Researcher: A phenylalanine sits on a strand of our target, Aminobacterium TsaE, a tRNA threonylcarbamoyladenosine biosynthesis protein. Our binder is a nanobody, and both chains are numbered sequentially.

Target: MEITTASPEETKQVGIYMSDHVYPGLSILLYGDLGAGKTMLVRGLGEGLGARGVRSPSFTLINEYNGRLPLAHVDLYRLEKGEEYDLGLSEYLDDGFVMVIEWPDRLNVLPPEDTWILFFDRVSENVRRISFEAKGEKACQKLHALYKELEESKS

Starting nanobody: QVQLVESGGGLVQAGGSLRLACIASGRTDSINWMAWFRQAPGKEREFVAAIHLQVGHTYYGESVKGRFTISRDNAKNTVYLQMNRLKPEDTAVYFCAAPSNPSGSPRSLDEYSFWGQGTQVTVSS

Structure prediction before any mutation:
């Protein structure tokens, strides 16, 4: 499924809608180039969860937030594929975090289930195209509900 | 460490179809997607299509969207480009490409380090 946004504010609003459909242990993989809208969507998700930042005491790649659900924002931009890092990502999921991962191509192994997969495409200066896929039965059901709300909100 | 070999090019009349294949070998576990680019004489290489090998998500150049379809067969380490309703302006050498370090920029020529030798597609009017 696919949506188009015409401004950074619309992309943030998508993140706000997403906050109503995420659940504990969900991974959200964000594929796309710099400036494709990934960060703005994450800000919307955090806002919708009522998230407040918590300083990560031991790692600069993972930012933790407290809100209706705990949120881990993982940015792998600086990693190269094939580098071995123990980021503890599975422990976050086991602890019930919603985990948002930017630059997931840098991972050696992707999450197998309970995953939303978003592809950002920069159509023009202000226009973004976001494609949504899911892995896992619950992830698919929640994504379908999100898509229905997004389509209805554009009417 | 990745070798790419294209096949399926040739001469076809306008309105016709061709199917290109690109077979990857070597360290294929190090690549997350493959792309097709094309180059007409005297022009820069132009993005045609890309596919994410693990997820199957696709990207298309605007000039080919709706006419060309990229697909994959991971068991054979092969991607295909089905080209329908070919036009004379589709005439070019078609290159298969893969990045050495995954990025989020499948449309950018600069993200690709592994290239095939290319296959000629000629569309006559």
């Amino acid at each position: 499924m696919e949506i188009t946004t015409a401004s950074p504010e619309e992309t943030k609003q998508v993140g706000i809608y997403m906050s109503d459909h995420v659940y504990p242990g969900l991974s959200i993989l964000l594929y796309g180039d710099l400036g494709a809208g990934k960060t703005m969507l994450v800000r919307g998700l955090g806002e919708g969860l009522g998230a407040r930042g918590v300083r990560s005491p031991s790692f600069t790649l993972i930012n933790e937030y407290n809100g209706r659900l705990p949120l881990a924002h993982v940015d792998l931009y600086r990693l190269e594929k094939g580098e071995e890092y123990d980021l503890g990502l599975s422990e976050y999921l086991d602890d019930g975090f919603v985990m948002v991962i930017e630059w997931p191509d840098r991972l050696n192994v992707l999450p197998p289930e309970d995953t939303w997969i978003l592809f950002f495409d920069r159509v023009s200066e202000n226009v973004r195209r976001i494609s949504f896929e899911a892995k896992g039965e619950k992830a698919c059901q929640k994504l379908h509900a999100l898509y229905k709300e997004l389509e209805e909100s554009k009417s | 460490q990745v070798q790419l070999v294209e096949s399926g090019g040739g001469l076809v009349q306008a309105g016709g179809s061709l199917r290109l294949a690109c077979i990857a070998s070597g360290r294929t576990d190090s690549i997350n997607w493959m792309a097709w680019f094309r180059q007409a004489p005297g022009k820069e290489r132009e993005f045609v299509a890309a596919i994410h090998l693990q997820v199957g998500h696709t990207y298309y150049g605007e000039s080919v969207k709706g006419r060309f379809t990229i697909s994959r067969d991971n068991a054979k380490n092969t991607v295909y480009l089905q080209m329908n309703r070919l036009k004379p302006e589709d005439t070019a050498v078609y290159f298969c490409a893969a990045p050495s370090n995954p990025s989020g920029s499948p449309r950018s020529l600069d993200e690709y380090s592994f290239w095939g030798q290319g296959t000629q597609v000629t569309v006559s009017s």

Modeller: That is the target's Phe119, near its Tyr31 and Ile117. Its Asp33, Asp105 and Asp121 add acidic groups to the site. Every structure and outcome here is computed, and none is measured.

Researcher: Take Asn32Gly + Val55Ala + Gly104His + Arg107Lys. Asn32 in CDR1 hydrogen-bonds to target Lys81 and Asp105, and Val55 in CDR2 rests on target Ile117 and Phe119. In CDR3, Gly104 bonds backbone to backbone with target Asp33, and Arg107 forms a salt bridge with target Asp121. Does this cost predicted binding?

Modeller: Yes, predicted binding is lost, and the mutant has no reliable placement. Trimming Asn32 and Val55 may sacrifice polar and nonpolar contact together.

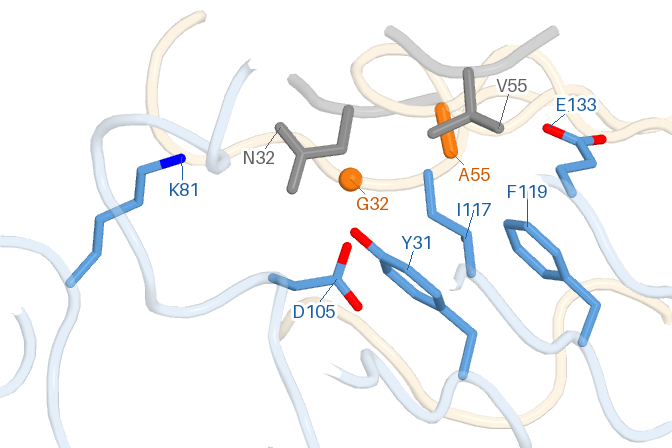
Val55Ala and Asn32Gly near target Lys81, Asp105, Ile117 and Phe119, with old side chains gray, new ones orange and target residues blue. Throughout, dashed lines are the polar contacts of just the one model drawn; a bond that most other predictions lack is treated as absent in the text.

Researcher: Does Ser30Gly + Asn32Arg leave binding unchanged? Ser30 only brushes target Lys81, while Asn32 bonds to it and Asp105.

Modeller: No, predicted binding goes down, with the pose uncertain. Arginine could complement the aspartate, but may be too long or repelled by the lysine.

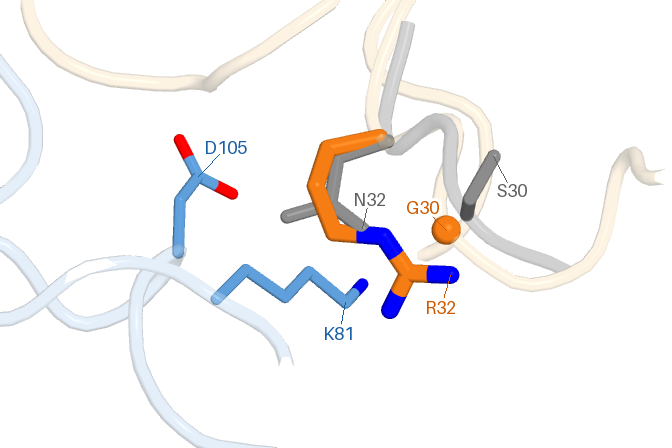
Asn32Arg and Ser30Gly laid onto the baseline pose, beside target Lys81 and Asp105.

Researcher: Give a verdict on Ser105Thr: tighter, looser or the same? This CDR3 serine hydrogen-bonds to target Asp33.

Modeller: Tighter, as predicted, so it becomes the baseline. Threonine only grazes target Asp33 and its surroundings, but binder Tyr59 gains a hydrogen bond to target Asp121, and binder Arg107 no longer sits close to the like-charged target Arg129. The branched side chain may reposition the loop.

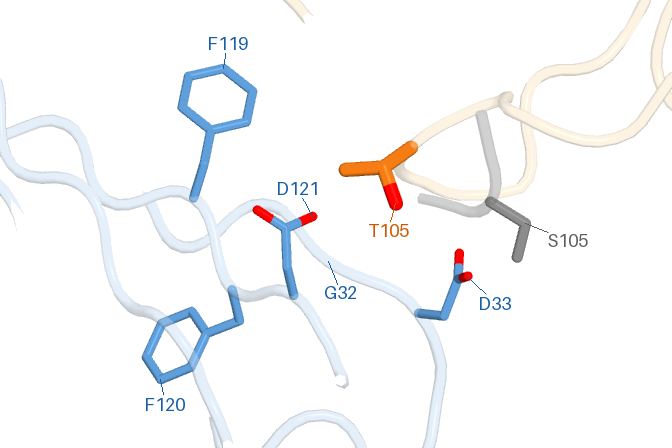
Ser105Thr among target Gly32, Asp33, Phe119, Phe120 and Asp121.

Researcher: Does Asn32Lys + Trp33Tyr + Gln54Trp + Asn101Glu cost us anything? Asn32 bonds to target Asp105, Trp33 lies against target Phe119, Gln54 skims target Leu110 and Lys135, and Asn101 has no lasting contact.

Modeller: Yes, the predicted loss is large, and no dependable pose emerges. All three CDRs change, so the cause cannot be isolated.

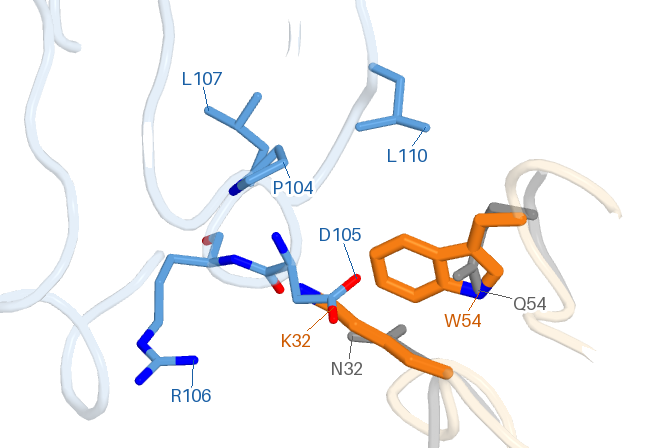
Asn32Lys and Gln54Trp laid onto the baseline pose, near target Asp105, Arg106 and Leu110.

Researcher: Does Val55Arg + Ser103Thr leave binding unchanged? Val55 now rests on target Tyr31, Ile117 and Phe119; Ser103 brushes target Gly32, Asp33 and Trp103.

Modeller: No, predicted binding falls sharply, without a settled pose. Burying a charge on that hydrophobic patch is a plausible cause, though the threonine may contribute.

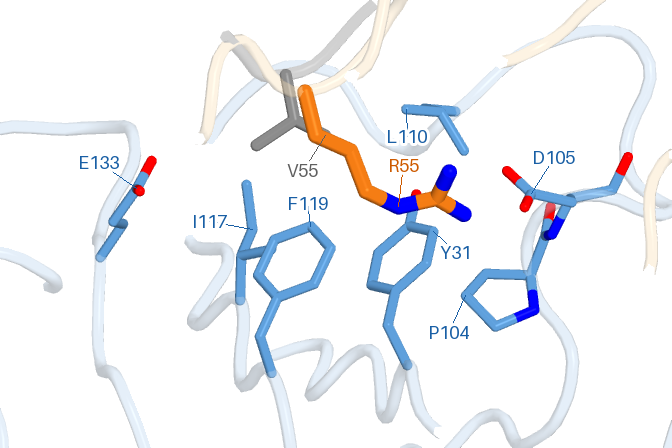
Val55Arg laid onto the baseline pose, near target Tyr31, Ile117 and Phe119.

Researcher: What is the verdict on His57Phe? This CDR2 histidine contacts target Phe119 and hydrogen-bonds to target Glu133.

Modeller: Looser, by prediction. Phenylalanine lies against target Ile117, Phe119 and Glu133 but cannot keep the hydrogen bond, and binder Tyr59 loses its bond to target Asp121. The extra nonpolar contact apparently does not compensate.

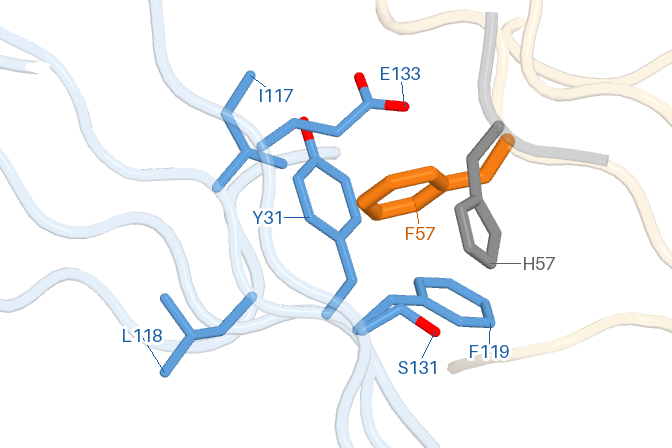
His57Phe with target Ile117, Phe119 and Glu133.

Researcher: Does His52Ile cost binding? His52, also in CDR2, sits against target Tyr31 and Phe119 and bonds to target Asp105.

Modeller: Yes, much of the predicted binding goes, and the placement is unreliable. Histidine probably fits because it offers both a flat ring and a hydrogen-bond donor; isoleucine offers neither.

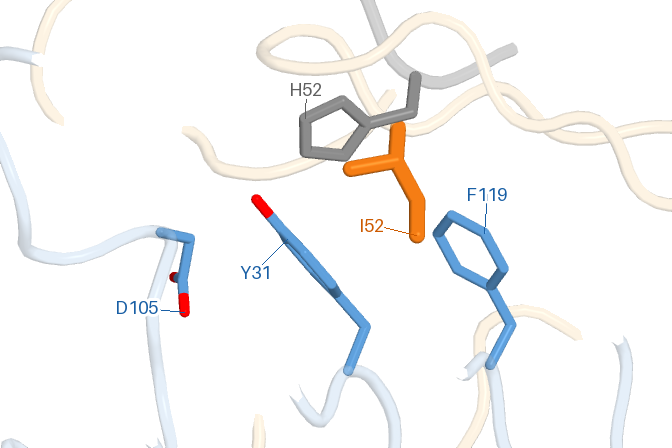
His52Ile with target Tyr31, Asp105 and Phe119.

Researcher: Does Asn32Gly + Trp33Tyr + Tyr59Leu + Ser103Ala leave binding unchanged? The old residues touch, respectively, the target's Asp105, Phe119, Asp121 and, faintly, its Gly32, Asp33 and Trp103.

Modeller: No, predicted binding goes down and the pose shifts. The smaller side chains only graze the target, and the hydrogen bonds from binder positions 32 and 59 vanish. A new bond from binder Gln54 to the backbone of target Leu107 seems too little to offset that.

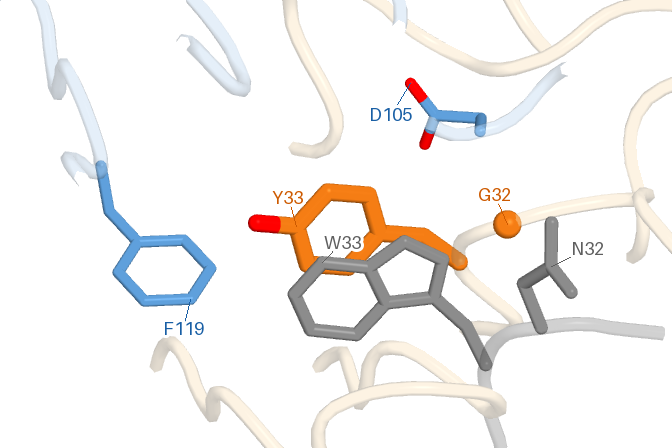
Asn32Gly and Trp33Tyr beside target Asp105 and Phe119.

Researcher: Your verdict on His57Tyr + Asn101Lys? His57 meets target Phe119 and Glu133, while Asn101 holds no steady contact.

Modeller: Predicted looser, with no trustworthy pose. Like phenylalanine, tyrosine may fit position 57 less well than histidine, but the lysine could also be responsible.

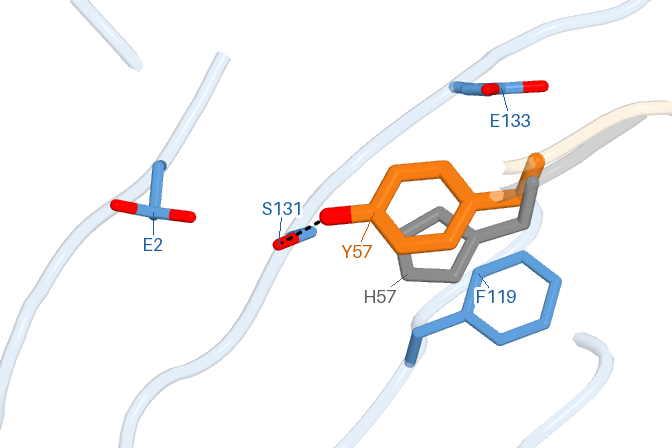
His57Tyr near target Phe119, Ser131 and Glu133.

Researcher: Does His57Tyr + Gly104Asp cost anything? Besides the same histidine, it replaces a glycine lightly touching target Gly32, Asp33 and Trp103.

Modeller: Yes, the predicted loss is large, and the pose is unresolved. Both mutants carry the tyrosine and this one fares worse, perhaps because the new aspartate repels target Asp33.

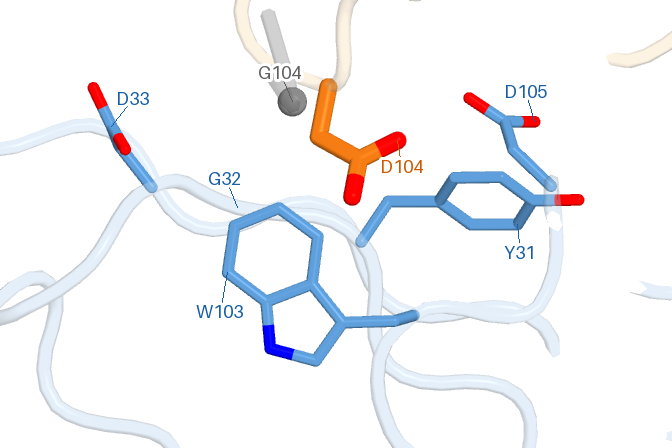
Gly104Asp near target Gly32, Asp33, Trp103 and Asp105.

Researcher: Does Pro99Val + Ser103Asn leave binding unchanged? Both are in CDR3, where Pro99 has no stable target contact and Ser103 skims target Gly32, Asp33 and Trp103.

Modeller: No, predicted binding goes up, and both mutations join the baseline. Val99 stays out of contact and Asn103 grazes target Asp33, Trp103 and Arg106. Binder Asn101 now settles against target Lys81 and Arg106, although binder Asn32 loses a bond to the target backbone. The pair may reshape CDR3.

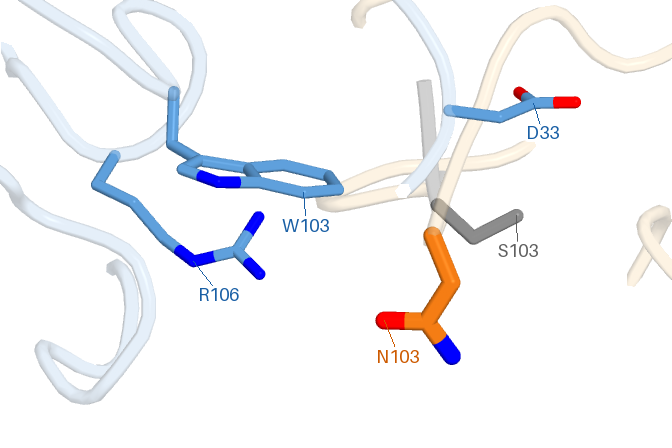
Ser103Asn beside target Asp33, Trp103 and Arg106.

Researcher: Tighter, looser or the same with Gly104Leu? The glycine still just brushes target Gly32, Asp33 and Trp103.

Modeller: Looser in the prediction. Leucine presses against target Asp33, and CDR1 gains bonds to target Asp105. However, binder Val55, His57 and Asn101 lose contact with target Tyr31, Glu133 and Lys81, respectively. Its bulk may nudge the other loops aside.

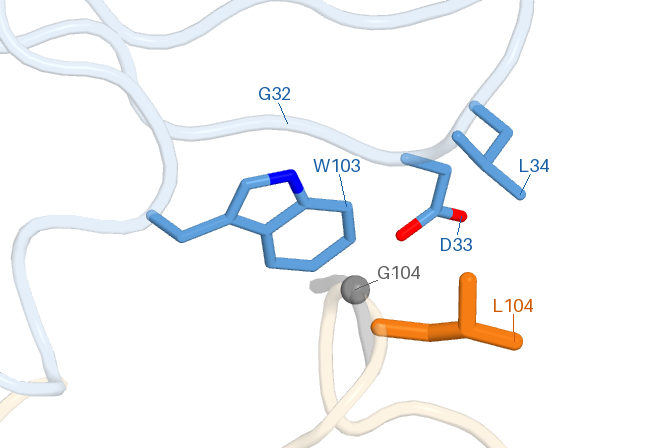
Gly104Leu among target Gly32, Asp33, Leu34 and Trp103.

Researcher: Does Asn101Ile cost binding? The asparagine lies against target Lys81 and Arg106.

Modeller: Yes, predicted binding drops steeply. Isoleucine leaves both and merely grazes target Asp105, while binder Asn103 finds target Lys38 and Trp103. A branched hydrocarbon probably suits these charged surroundings poorly.

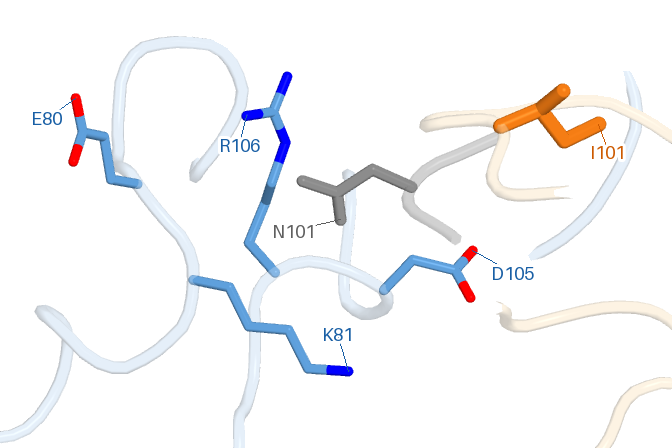
Asn101Ile near target Lys81, Asp105 and Arg106.

Researcher: Does Tyr59Phe + Asn101Leu + Gly104Lys + Thr105Arg leave binding unchanged? Tyr59 bonds to target Asp121, and Asn101 meets target Lys81 and Arg106. Gly104 grazes target Asp33, to which Thr105's backbone now bonds.

Modeller: No, predicted binding goes far down, with no convincing pose. Losing the tyrosine hydroxyl, making position 101 hydrophobic and crowding CDR3 could each contribute.

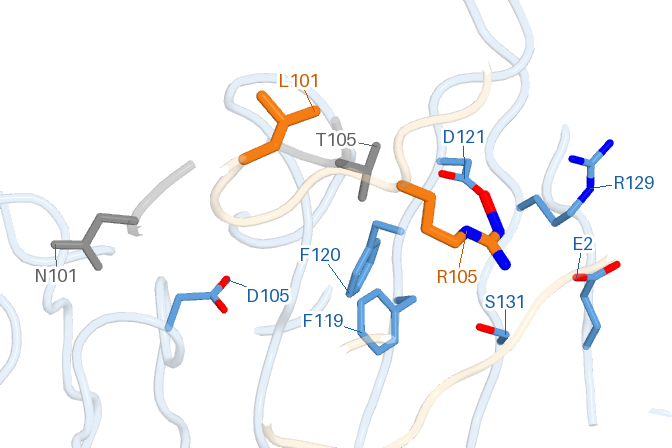
Thr105Arg and Asn101Leu near target Asp105, Phe119, Asp121 and Arg129.

Researcher: What is the verdict on Asn101Asp, at the position touching target Lys81 and Arg106?

Modeller: Predicted much looser, despite a new salt bridge to target Arg106. The aspartate also lies against target Asp105, which binder Asn32 stops hydrogen-bonding to. Repulsion between the acids may outweigh the bridge.

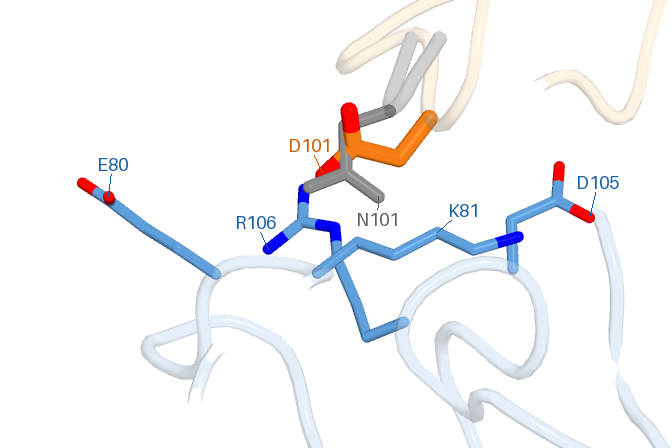
Asn101Asp with target Lys81, Asp105 and Arg106.

Researcher: Does Trp33Phe cost anything? This CDR1 tryptophan rests on target Phe119.

Modeller: Yes, a great deal of predicted binding, and the mutant finds no firm pose. Both mutants with tyrosine here also lost ground, so the larger indole ring may be needed. Its NH can also reach target Asp105 in some mutants.

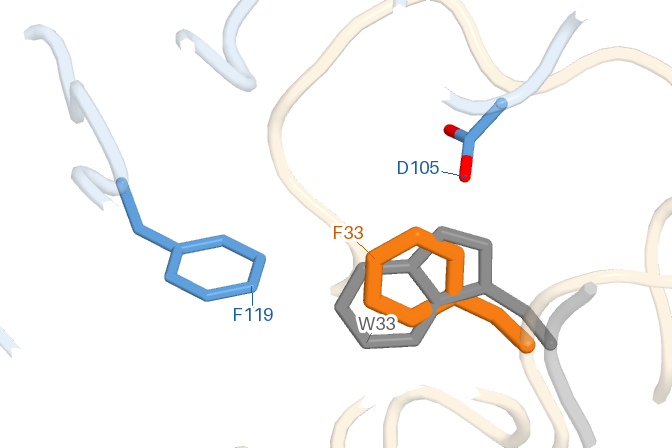
Trp33Phe beside target Asp105 and Phe119.

Researcher: Does Val55Trp + Asn101Ser + Gly104Asn + Arg107Leu leave binding unchanged? Val55 covers target Tyr31, Ile117 and Phe119, and Asn101 meets target Lys81 and Arg106. Gly104 grazes target Asp33, and Arg107 bridges to target Asp121.

Modeller: No, predicted binding goes up, and all four are kept. Trp55 retains valine's partners, extends to target Leu29, Leu110 and Lys135, and hydrogen-bonds to target Tyr31. Ser101 touches target Lys81 and Asp105 and bonds to Arg106. Asn104 makes only glancing contact, Leu107 gives up the salt bridge, and binder His57 loses its bond to target Glu133. Fuller coverage of the hydrophobic patch is a likely explanation, but no mutation is tested alone.

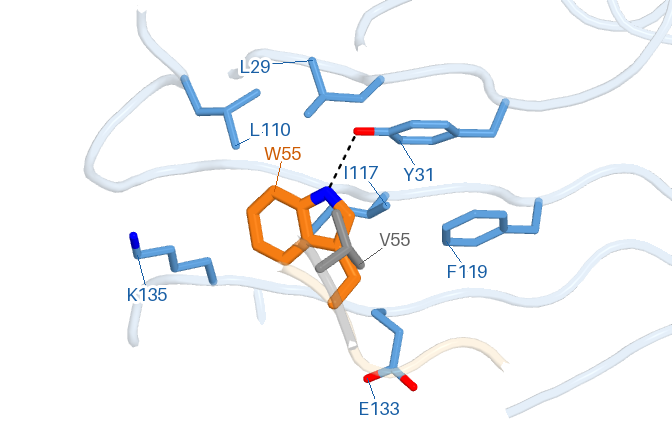
Val55Trp among target Leu29, Tyr31, Leu110, Ile117, Phe119 and Lys135.

Researcher: Which design is best overall?

Modeller: That last mutant, carrying Val55Trp + Pro99Val + Asn101Ser + Ser103Asn + Gly104Asn + Ser105Thr + Arg107Leu. It is predicted to bind far better than the start, with a confidently modelled interface.

Final nanobody: QVQLVESGGGLVQAGGSLRLACIASGRTDSINWMAWFRQAPGKEREFVAAIHLQWGHTYYGESVKGRFTISRDNAKNTVYLQMNRLKPEDTAVYFCAAVSSPNNTPLSLDEYSFWGQGTQVTVSS

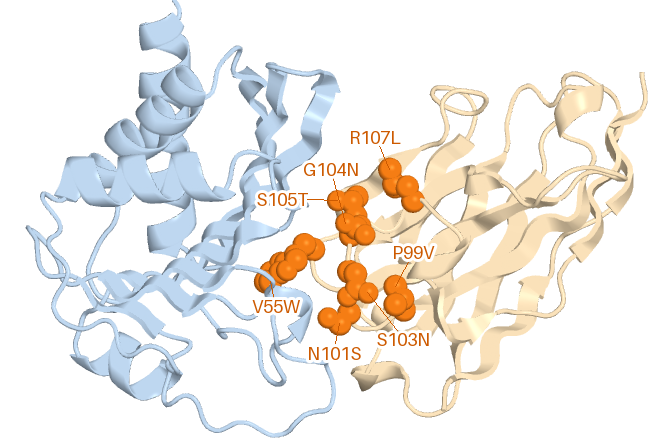
The final complex, with the target pale blue, the binder pale orange and side chains that differ from the start as orange spheres.

Researcher: What does this target want from a binder?

Modeller: The predictions favor rings around target Phe119: binder Trp33, His52 and His57, with Trp55 spreading over the neighboring hydrophobic patch. Around them, they favor uncharged hydrogen-bonding groups. Binder Asn32, Trp33 and His52 engage target Asp105, Tyr59 engages target Asp121, Ser101 and Asn103 engage target Arg106, and Thr105 engages target Asp33.

They disfavor shrinking binder Trp33, replacing either histidine with a purely nonpolar side chain, and putting a hydrophobic or acidic residue at 101. Added charges at binder positions 32, 55 and 104 also look unfavorable, though those appear only alongside other mutations.